# Shaping a nanobody against a DUF1858 domain

The surface covered by this nanobody is a largely helical patch on a DUF1858 domain-containing protein from Carnobacteriaceae. Methionine, valine, leucine and proline give the patch much of its nonpolar character, while serine, glutamine, arginine and lysine add polar and positively charged groups.

Target sequence: MKKINLNETVYQLIQQYPELKNILVHMGFTPLQNDHLLNSVGRMMPLKKGAEQIGLDIPELIAKLEGQGFTIEENA

Starting nanobody: EVQLVESGGGLVQPGRSLTLSCAASGFAFRKFIMGWYRQAPGKQRELVAAIEDDTTLYADSVKGRFTISRDNAKNSIYLQMNSLRPEDTALYYCAATDWKYGIVYWGQGTQVTVSS

Predicted structure:
Amino acid sequence: MKKINLNETVYQLIQQYPELKNILVHMGFTPLQNDHLLNSVGRMMPLKKGAEQIGLDIPELIAKLEGQGFTIEENA
Amino acid sequence: EVQLVESGGGLVQPGRSLTLSCAASGFAFRKFIMGWYRQAPGKQRELVAAIEDDTTLYADSVKGRFTISRDNAKNSIYLQMNSLRPEDTALYYCAATDWKYGIVYWGQGTQVTVSS
């Protein structure tokens, strides 16, 4: 079971699921291509907040991740 | 012209304190994630501390000893470094990051040397 909490950082999530980096980049998360950004500010950037800042539609993001086999949570 | 100018570095004995400052200009300071990074000889540059609005992040190696702060009126960030150790010896860089566009600006660095 591959679980994603939307409030976990992009760094933590990509450490847990390395394939998630390319999946998110293809959805429009292009800052994640820059390893410096991921390994620095990405350590404080929750997935949901980061997606909102780049203008991604959150319901659409969730649907696409679920289609990749992830179960999506949003617990504090 | 974008500028990030670090100051406050120096030679200090273990256990002492230093305050680093970074003055920023030429960009919309409030919109950027501000941070301090360091690079020791022979090592990769690493994040020390970052601040976005009220949210802060610290490297585990400095947690409890270093404090980042931000003064939006002065377009500046600060790093209070307490209980300095020889391992903190490094060139310390100020950086500004706009996550949305993948923009990173770097300062030139200020040297901190902790030695007897």
């Amino acid at each position: 079971m591959k679980k994603i909490n939307l409030n976990e950082t992009v760094y933590q999530l990509i450490q847990q699921y390395p394939e998630l980096k390319n999946i998110l980049v293809h959805m429009g998360f292009t800052p994640l291509q820059n390893d410096h950004l991921l390994n620095s500010v990405g350590r404080m950037m929750p997935l949901k907040k980061g997606a909102e800042q780049i203008g991604l539609d959150i319901p659409e993001l969730i649907a696409k991740l679920e289609g990749q086999g992830f179960t999506i949570e949003e617990n504090a | 012209e974008v500028q990030l100018v670090e100051s406050g570095g120096g030679l200090v004995q273990p256990g002492r304190s230093l305050t680093l400052s970074c003055a920023a200009s030429g960009f919309a300071f409030r919109k950027f994630i501000m941070g301090w990074y360091r690079q020791a000889p022979g090592k990769q540059r690493e994040l020390v501390a970052a601040i976005e609005d009220d949210t802060t992040l610290y490297a585990d190696s400095v947690k409890g000893r270093f404090t980042i702060s931000r003064d939006n009126a002065k377009n500046s960030i600060y790093l209070q470094m307490n209980s300095l150790r020889p391992e903190d010896t490094a060139l310390y860089y100020c950086a500004a990051t706009d996550w949305k566009y993948g923009i990173v600006y770097w300062g030139q660095g200020t040297q901190v040397t902790v030695s007897s």

Every structure and binding outcome described here is computed rather than measured. Each candidate is made from, and compared with, the current lead, which at first is the starting nanobody.

## CDR3 and the target's nonpolar cluster

The first candidate, W99N/K100W, is predicted to weaken binding greatly. In the starting nanobody, W99 of the third binding loop, CDR3, lies among the target's V10, P31, L32, L37, V41, G42, M45 and G50, while its neighbor K100 rests against the target's Q53 and I54. The mutant cannot be placed reliably on the target. Small, polar asparagine probably cannot replace the broad indole ring, and a tryptophan one position along does not rescue the design, although either mutation could contribute to the loss.

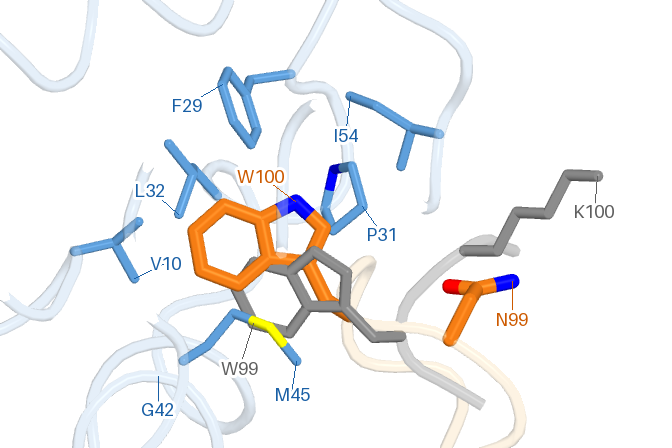
W99N/K100W laid onto the earlier pose, with old side chains gray, new ones orange and target residues, including P31, L32, M45 and I54, blue. In every panel, a dashed line is a polar contact in that particular model; the text follows the consensus of the predictions, so the two can differ.

## CDR2 and CDR3 around the target's V41 and M44

I51W leaves predicted affinity about the same. In CDR2, I51 only grazes the target's M44, and tryptophan does no more despite its size. The mutation is not kept.

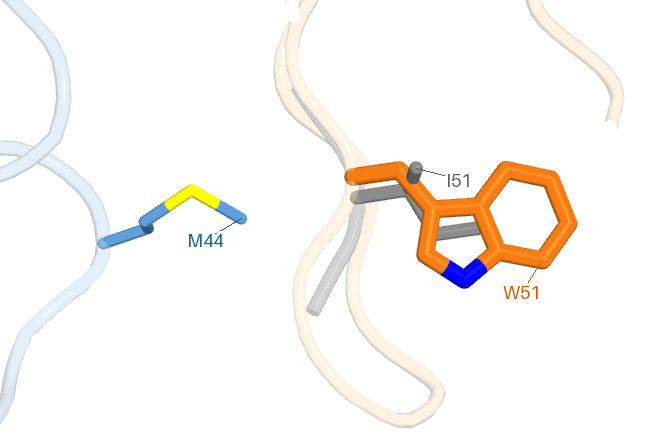
I51W beside the target's M44.

T97I also makes little difference to predicted binding. Threonine at this CDR3 position contacts the target's V41. The larger, nonpolar isoleucine reaches the target's L37 as well, but the binder's W99 loses contact with the target's G42. The gain and loss may offset each other, and threonine stays.

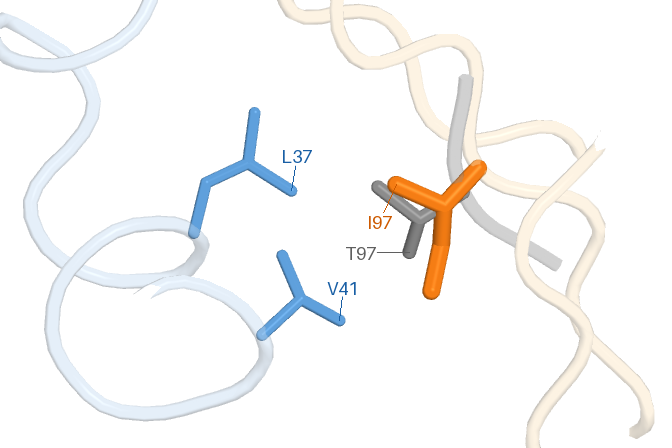
T97I with the target's L37 and V41.

With I51F/L57D, predicted affinity is lower. The binder's L57, in CDR2, normally lies against the target's R43 and M44, and the mutant has no dependable bound model. Since position 51 tolerates tryptophan, aspartate is the likelier cause. Its charge might seem to suit arginine, but it removes the hydrocarbon surface that can cover methionine and the arginine stalk.

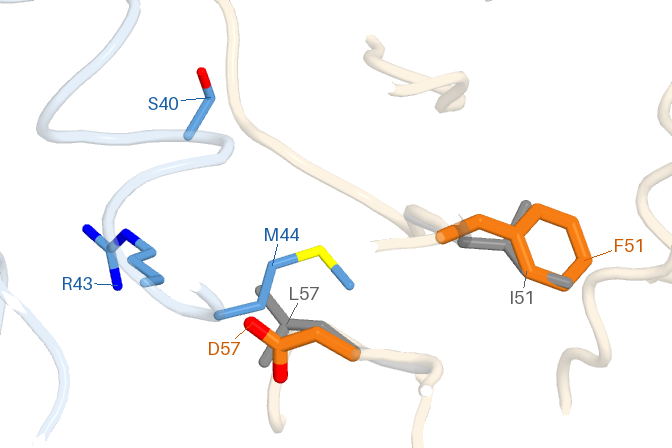
I51F/L57D laid onto the earlier pose, near the target's S40, R43 and M44.

L57F/G102A is predicted to strengthen binding and becomes the current lead. Phenylalanine keeps the contacts with the target's R43 and M44, and its flat ring may suit them better, since aromatic faces interact well with both guanidinium groups and sulfur. In CDR3, A102 brushes the target's N34 and L37, where glycine brushes only L37. The binder's W99 loses its contact with the target's G42. The two mutations arrive together, so their shares of the gain are unknown.

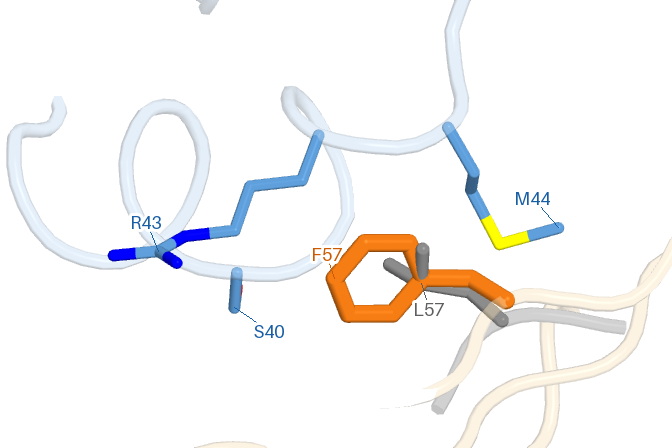
L57F with the target's S40, R43 and M44.

## CDR1 away from the interface

Predicted affinity is essentially unchanged by A28T. Neither alanine nor threonine makes a lasting contact with the target from this CDR1 position, so the added hydroxyl has no evident partner there. Alanine is retained.

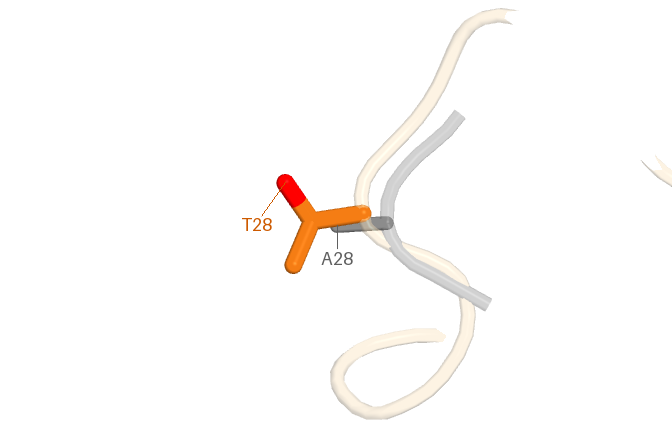
A28T, with no target residue close enough to be drawn.

## The three loops over the nonpolar patch

A50D/W99M is predicted to weaken binding sharply. In the current lead, A50 of CDR2 just reaches the target's M44. The binder's W99 contacts the target's F29, P31, L32, V41, M45, G50 and Q53, and forms a hydrogen bond to the G50 backbone. No convincing complex emerges for the mutant. Methionine is hydrophobic but lacks tryptophan's rigid face and ring NH, while aspartate brings a charge toward a nonpolar side chain; either could be costly.

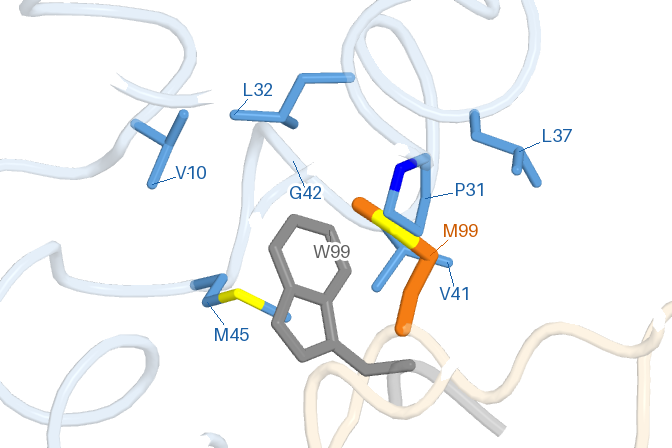
W99M among target residues including P31, L32, V41 and M45.

T97V gives about the same predicted affinity as the current lead and is not adopted. Valine swaps threonine's hydroxyl for a methyl group. In this background threonine touches the target's L37 and V41, whereas valine touches only V41. A salt bridge appears between the binder's D53 and the target's K49, without a clear net benefit.

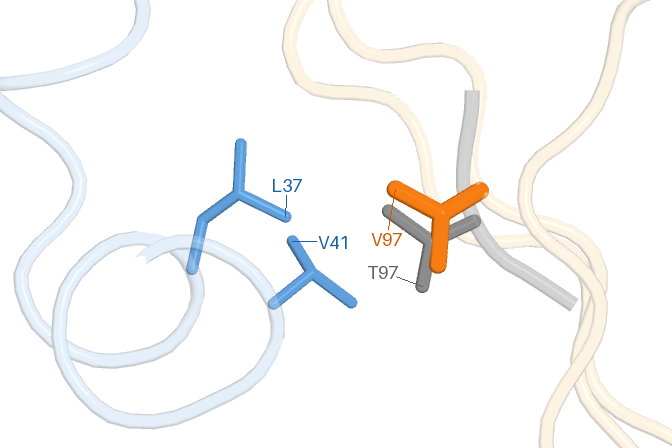
T97V with the target's L37 and V41.

For I33V/V104M, predicted affinity is far lower. I33 in CDR1 sits against the target's V41, and V104 in CDR3 against the target's H36; after mutation, the nanobody's placement is uncertain. Shortening isoleucine may leave a gap, or the longer methionine may crowd its surroundings. The contacts alone do not explain so large a loss from such mild substitutions.

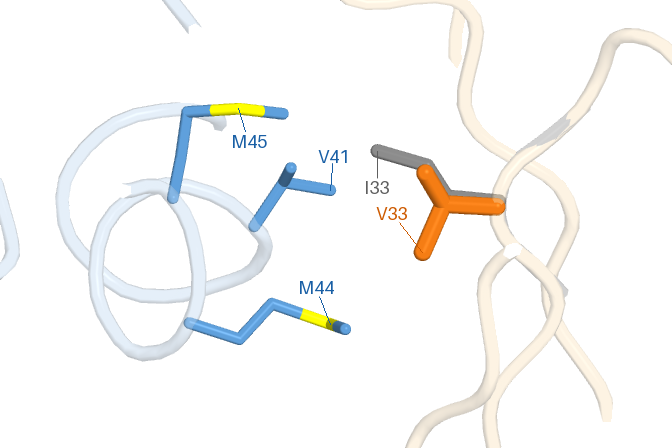
I33V with the target's V41, M44 and M45.

I33Y/W99Q is likewise predicted to weaken binding greatly. Both original side chains touch the target's V41, and their replacements yield no reliable binding mode. Tyrosine may be too bulky for the space isoleucine occupies. Glutamine could in principle donate a hydrogen bond to the target's G50, as tryptophan does, but offers little nonpolar surface to the surrounding residues.

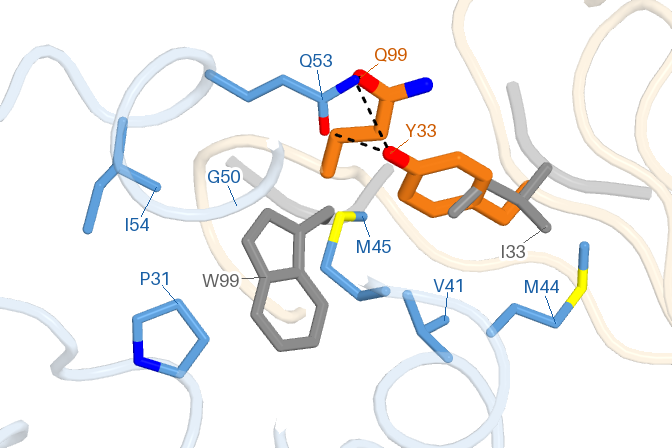
I33Y/W99Q with target residues including V41, M44, M45 and G50.

## The edges of the interface

T55L/V104T raises predicted affinity, and both mutations are carried into the current lead. In CDR2, T55 contacts the target's M44, while leucine spans both M44 and P46, plausibly a better match for these nonpolar side chains. T104 gives up valine's contact with the target's H36 and finds no steady replacement. The binder's framework residue Y37 also loses touch with H36.

Elsewhere, the binder's I33 and A50 settle against the target's M44, and its D53 forms a salt bridge with the target's K49. This suggests a shift toward the M44 side of the patch, which either mutation could encourage.

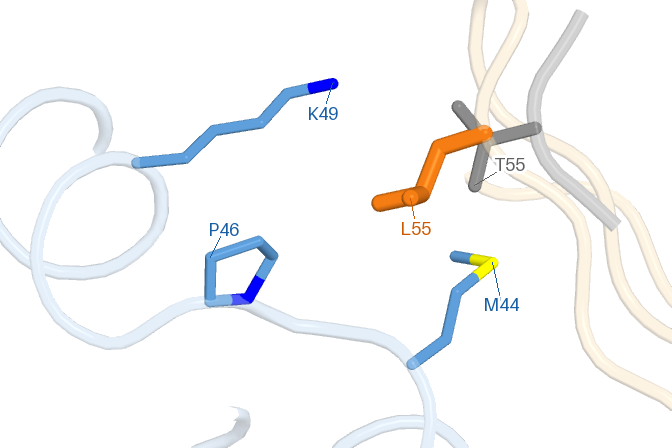
T55L with the target's M44, P46 and K49.

## The base of CDR3

Made on this new background, T97V is predicted to strengthen binding and joins the current lead. Both threonine and valine contact the target's V41, but now the binder's framework residue L47 does too. Valine may complete a nonpolar enclosure around V41. Because the same mutation is neutral earlier, as is T97I, the benefit seems to depend on the surrounding interface.

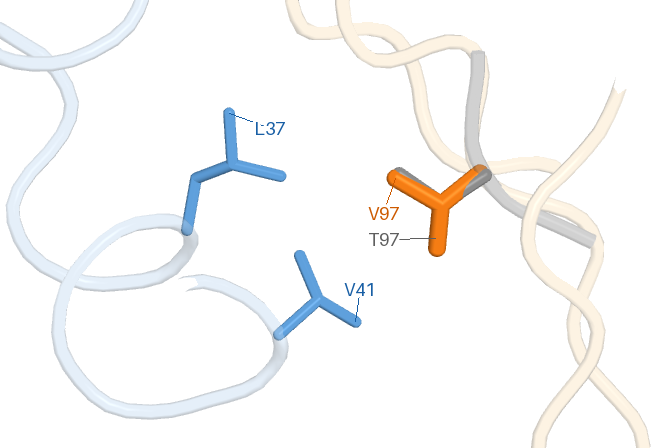
T97V beside the target's L37 and V41.

## The contact faces of CDR2 and CDR3

Predicted affinity falls steeply with F57Y/W99R. In the current lead, F57 covers the target's R43 and M44, and W99 occupies the nonpolar cluster; the mutant has no well-defined position on the target. Tyrosine adds only a hydroxyl, whereas arginine brings a positive charge into hydrophobic surroundings. W99R is therefore the more plausible cause, though it is not tested alone.

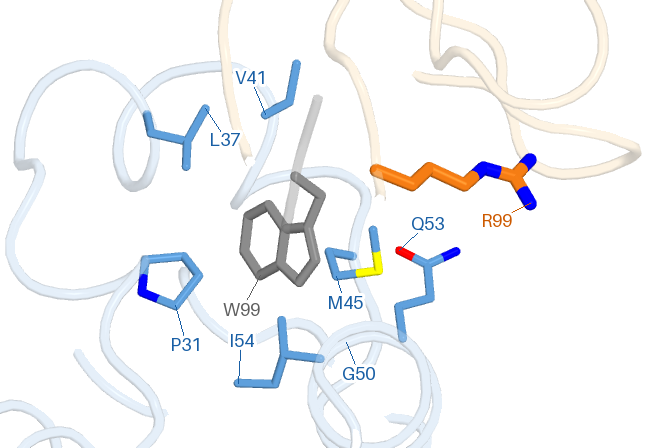
W99R laid onto the earlier pose, among target residues including P31, V41, M45 and G50.

A50D/L55E also has much lower predicted affinity. The binder's A50 now lies against the target's M44, and its L55 against the target's M44, P46 and K49. No trustworthy contacts can be assigned to the replacements. Glutamate might pair with the lysine, but stripping water from two carboxylates beside methionine would probably cost more than that pairing returns.

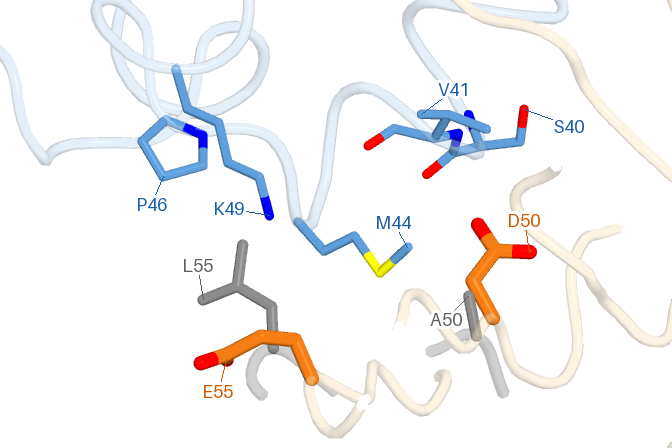
A50D/L55E with target residues including M44, P46 and K49.

W99V on its own is predicted to weaken binding severely. In the current lead, tryptophan reaches from the target's F29, P31 and L32 across to M45, G50 and Q53. With valine, the model no longer settles on a credible complex. This candidate isolates position 99 and suggests that hydrophobicity is not enough: valine is too short to span the site, and its side chain cannot donate the hydrogen bond to the target's G50.

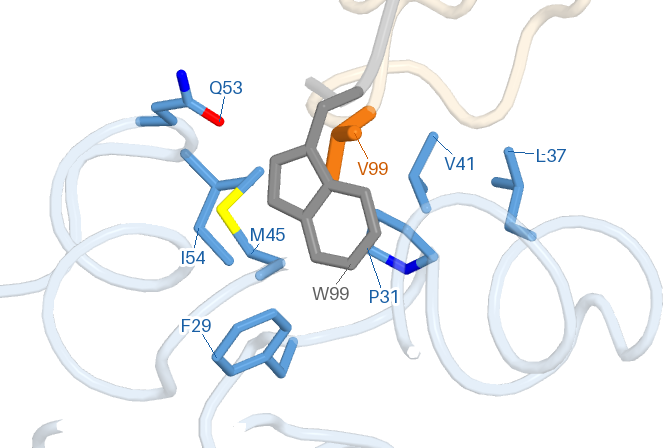
W99V among target residues including F29, P31, V41 and M45.

W99I/A102I lowers predicted affinity by a wide margin. The binder loses its extensively contacted indole, while A102, which only skims the target's P31, N34 and L37, becomes bulkier. The resulting orientation is unresolved. Isoleucine at 99 probably shares valine's shortcomings, and any added effect at 102 cannot be separated out.

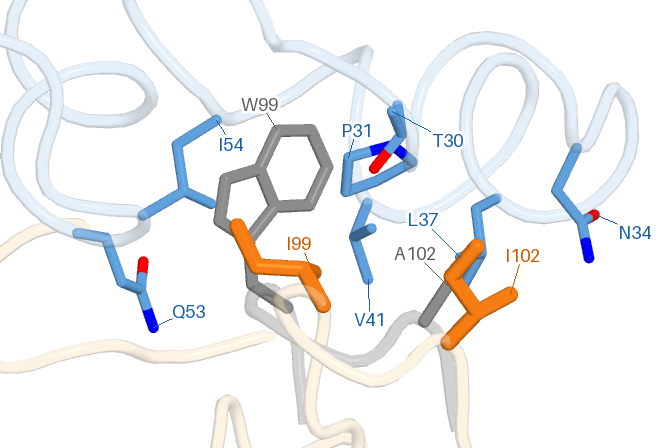
W99I/A102I with target residues including P31, N34, L37 and V41.

## The whole interface

The best design carries T55L/L57F/T97V/G102A/V104T. Its predicted affinity is far higher than that of the starting nanobody, and its interface is modelled with moderate confidence.

Final nanobody: EVQLVESGGGLVQPGRSLTLSCAASGFAFRKFIMGWYRQAPGKQRELVAAIEDDLTFYADSVKGRFTISRDNAKNSIYLQMNSLRPEDTALYYCAAVDWKYAITYWGQGTQVTVSS

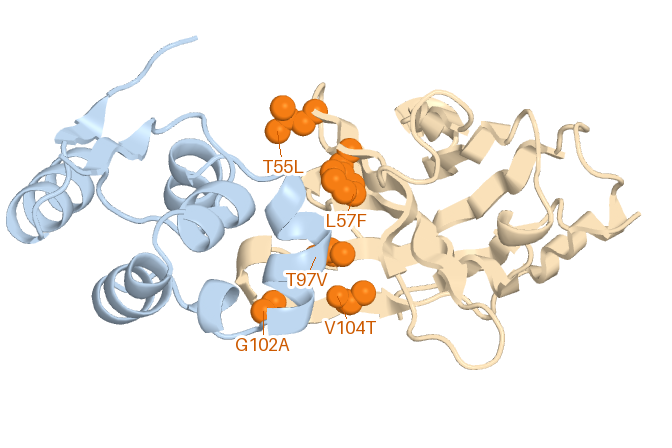
The final complex, with the target pale blue, the binder pale orange and side chains that differ from the start as orange spheres.

Above all, the predictions favor tryptophan at binder position 99, filling the target's nonpolar cluster and donating a hydrogen bond to its G50 backbone. They also favor nonpolar cover for the target's V41 and M44. The binder's I33, L47 and V97 surround V41, while its I33, small A50, aliphatic L55 and aromatic F57 surround M44. The support for F57 and L55 is shared with their companion mutations, G102A and V104T, and valine at 97 helps only in the later background.

Polar contacts complete the model, although none is probed directly: the binder's E52 and D53 pair with the target's K49, and its Y37 and E52 form hydrogen bonds to the target's S40 and Q53, respectively. The larger side chains tried at binder positions 28 and 51 bring no predicted gain. The predictions argue most clearly against replacing W99 and, on the evidence of paired mutations, against resizing I33 or placing acidic residues at binder positions 50, 55 and 57, beside the target's M44.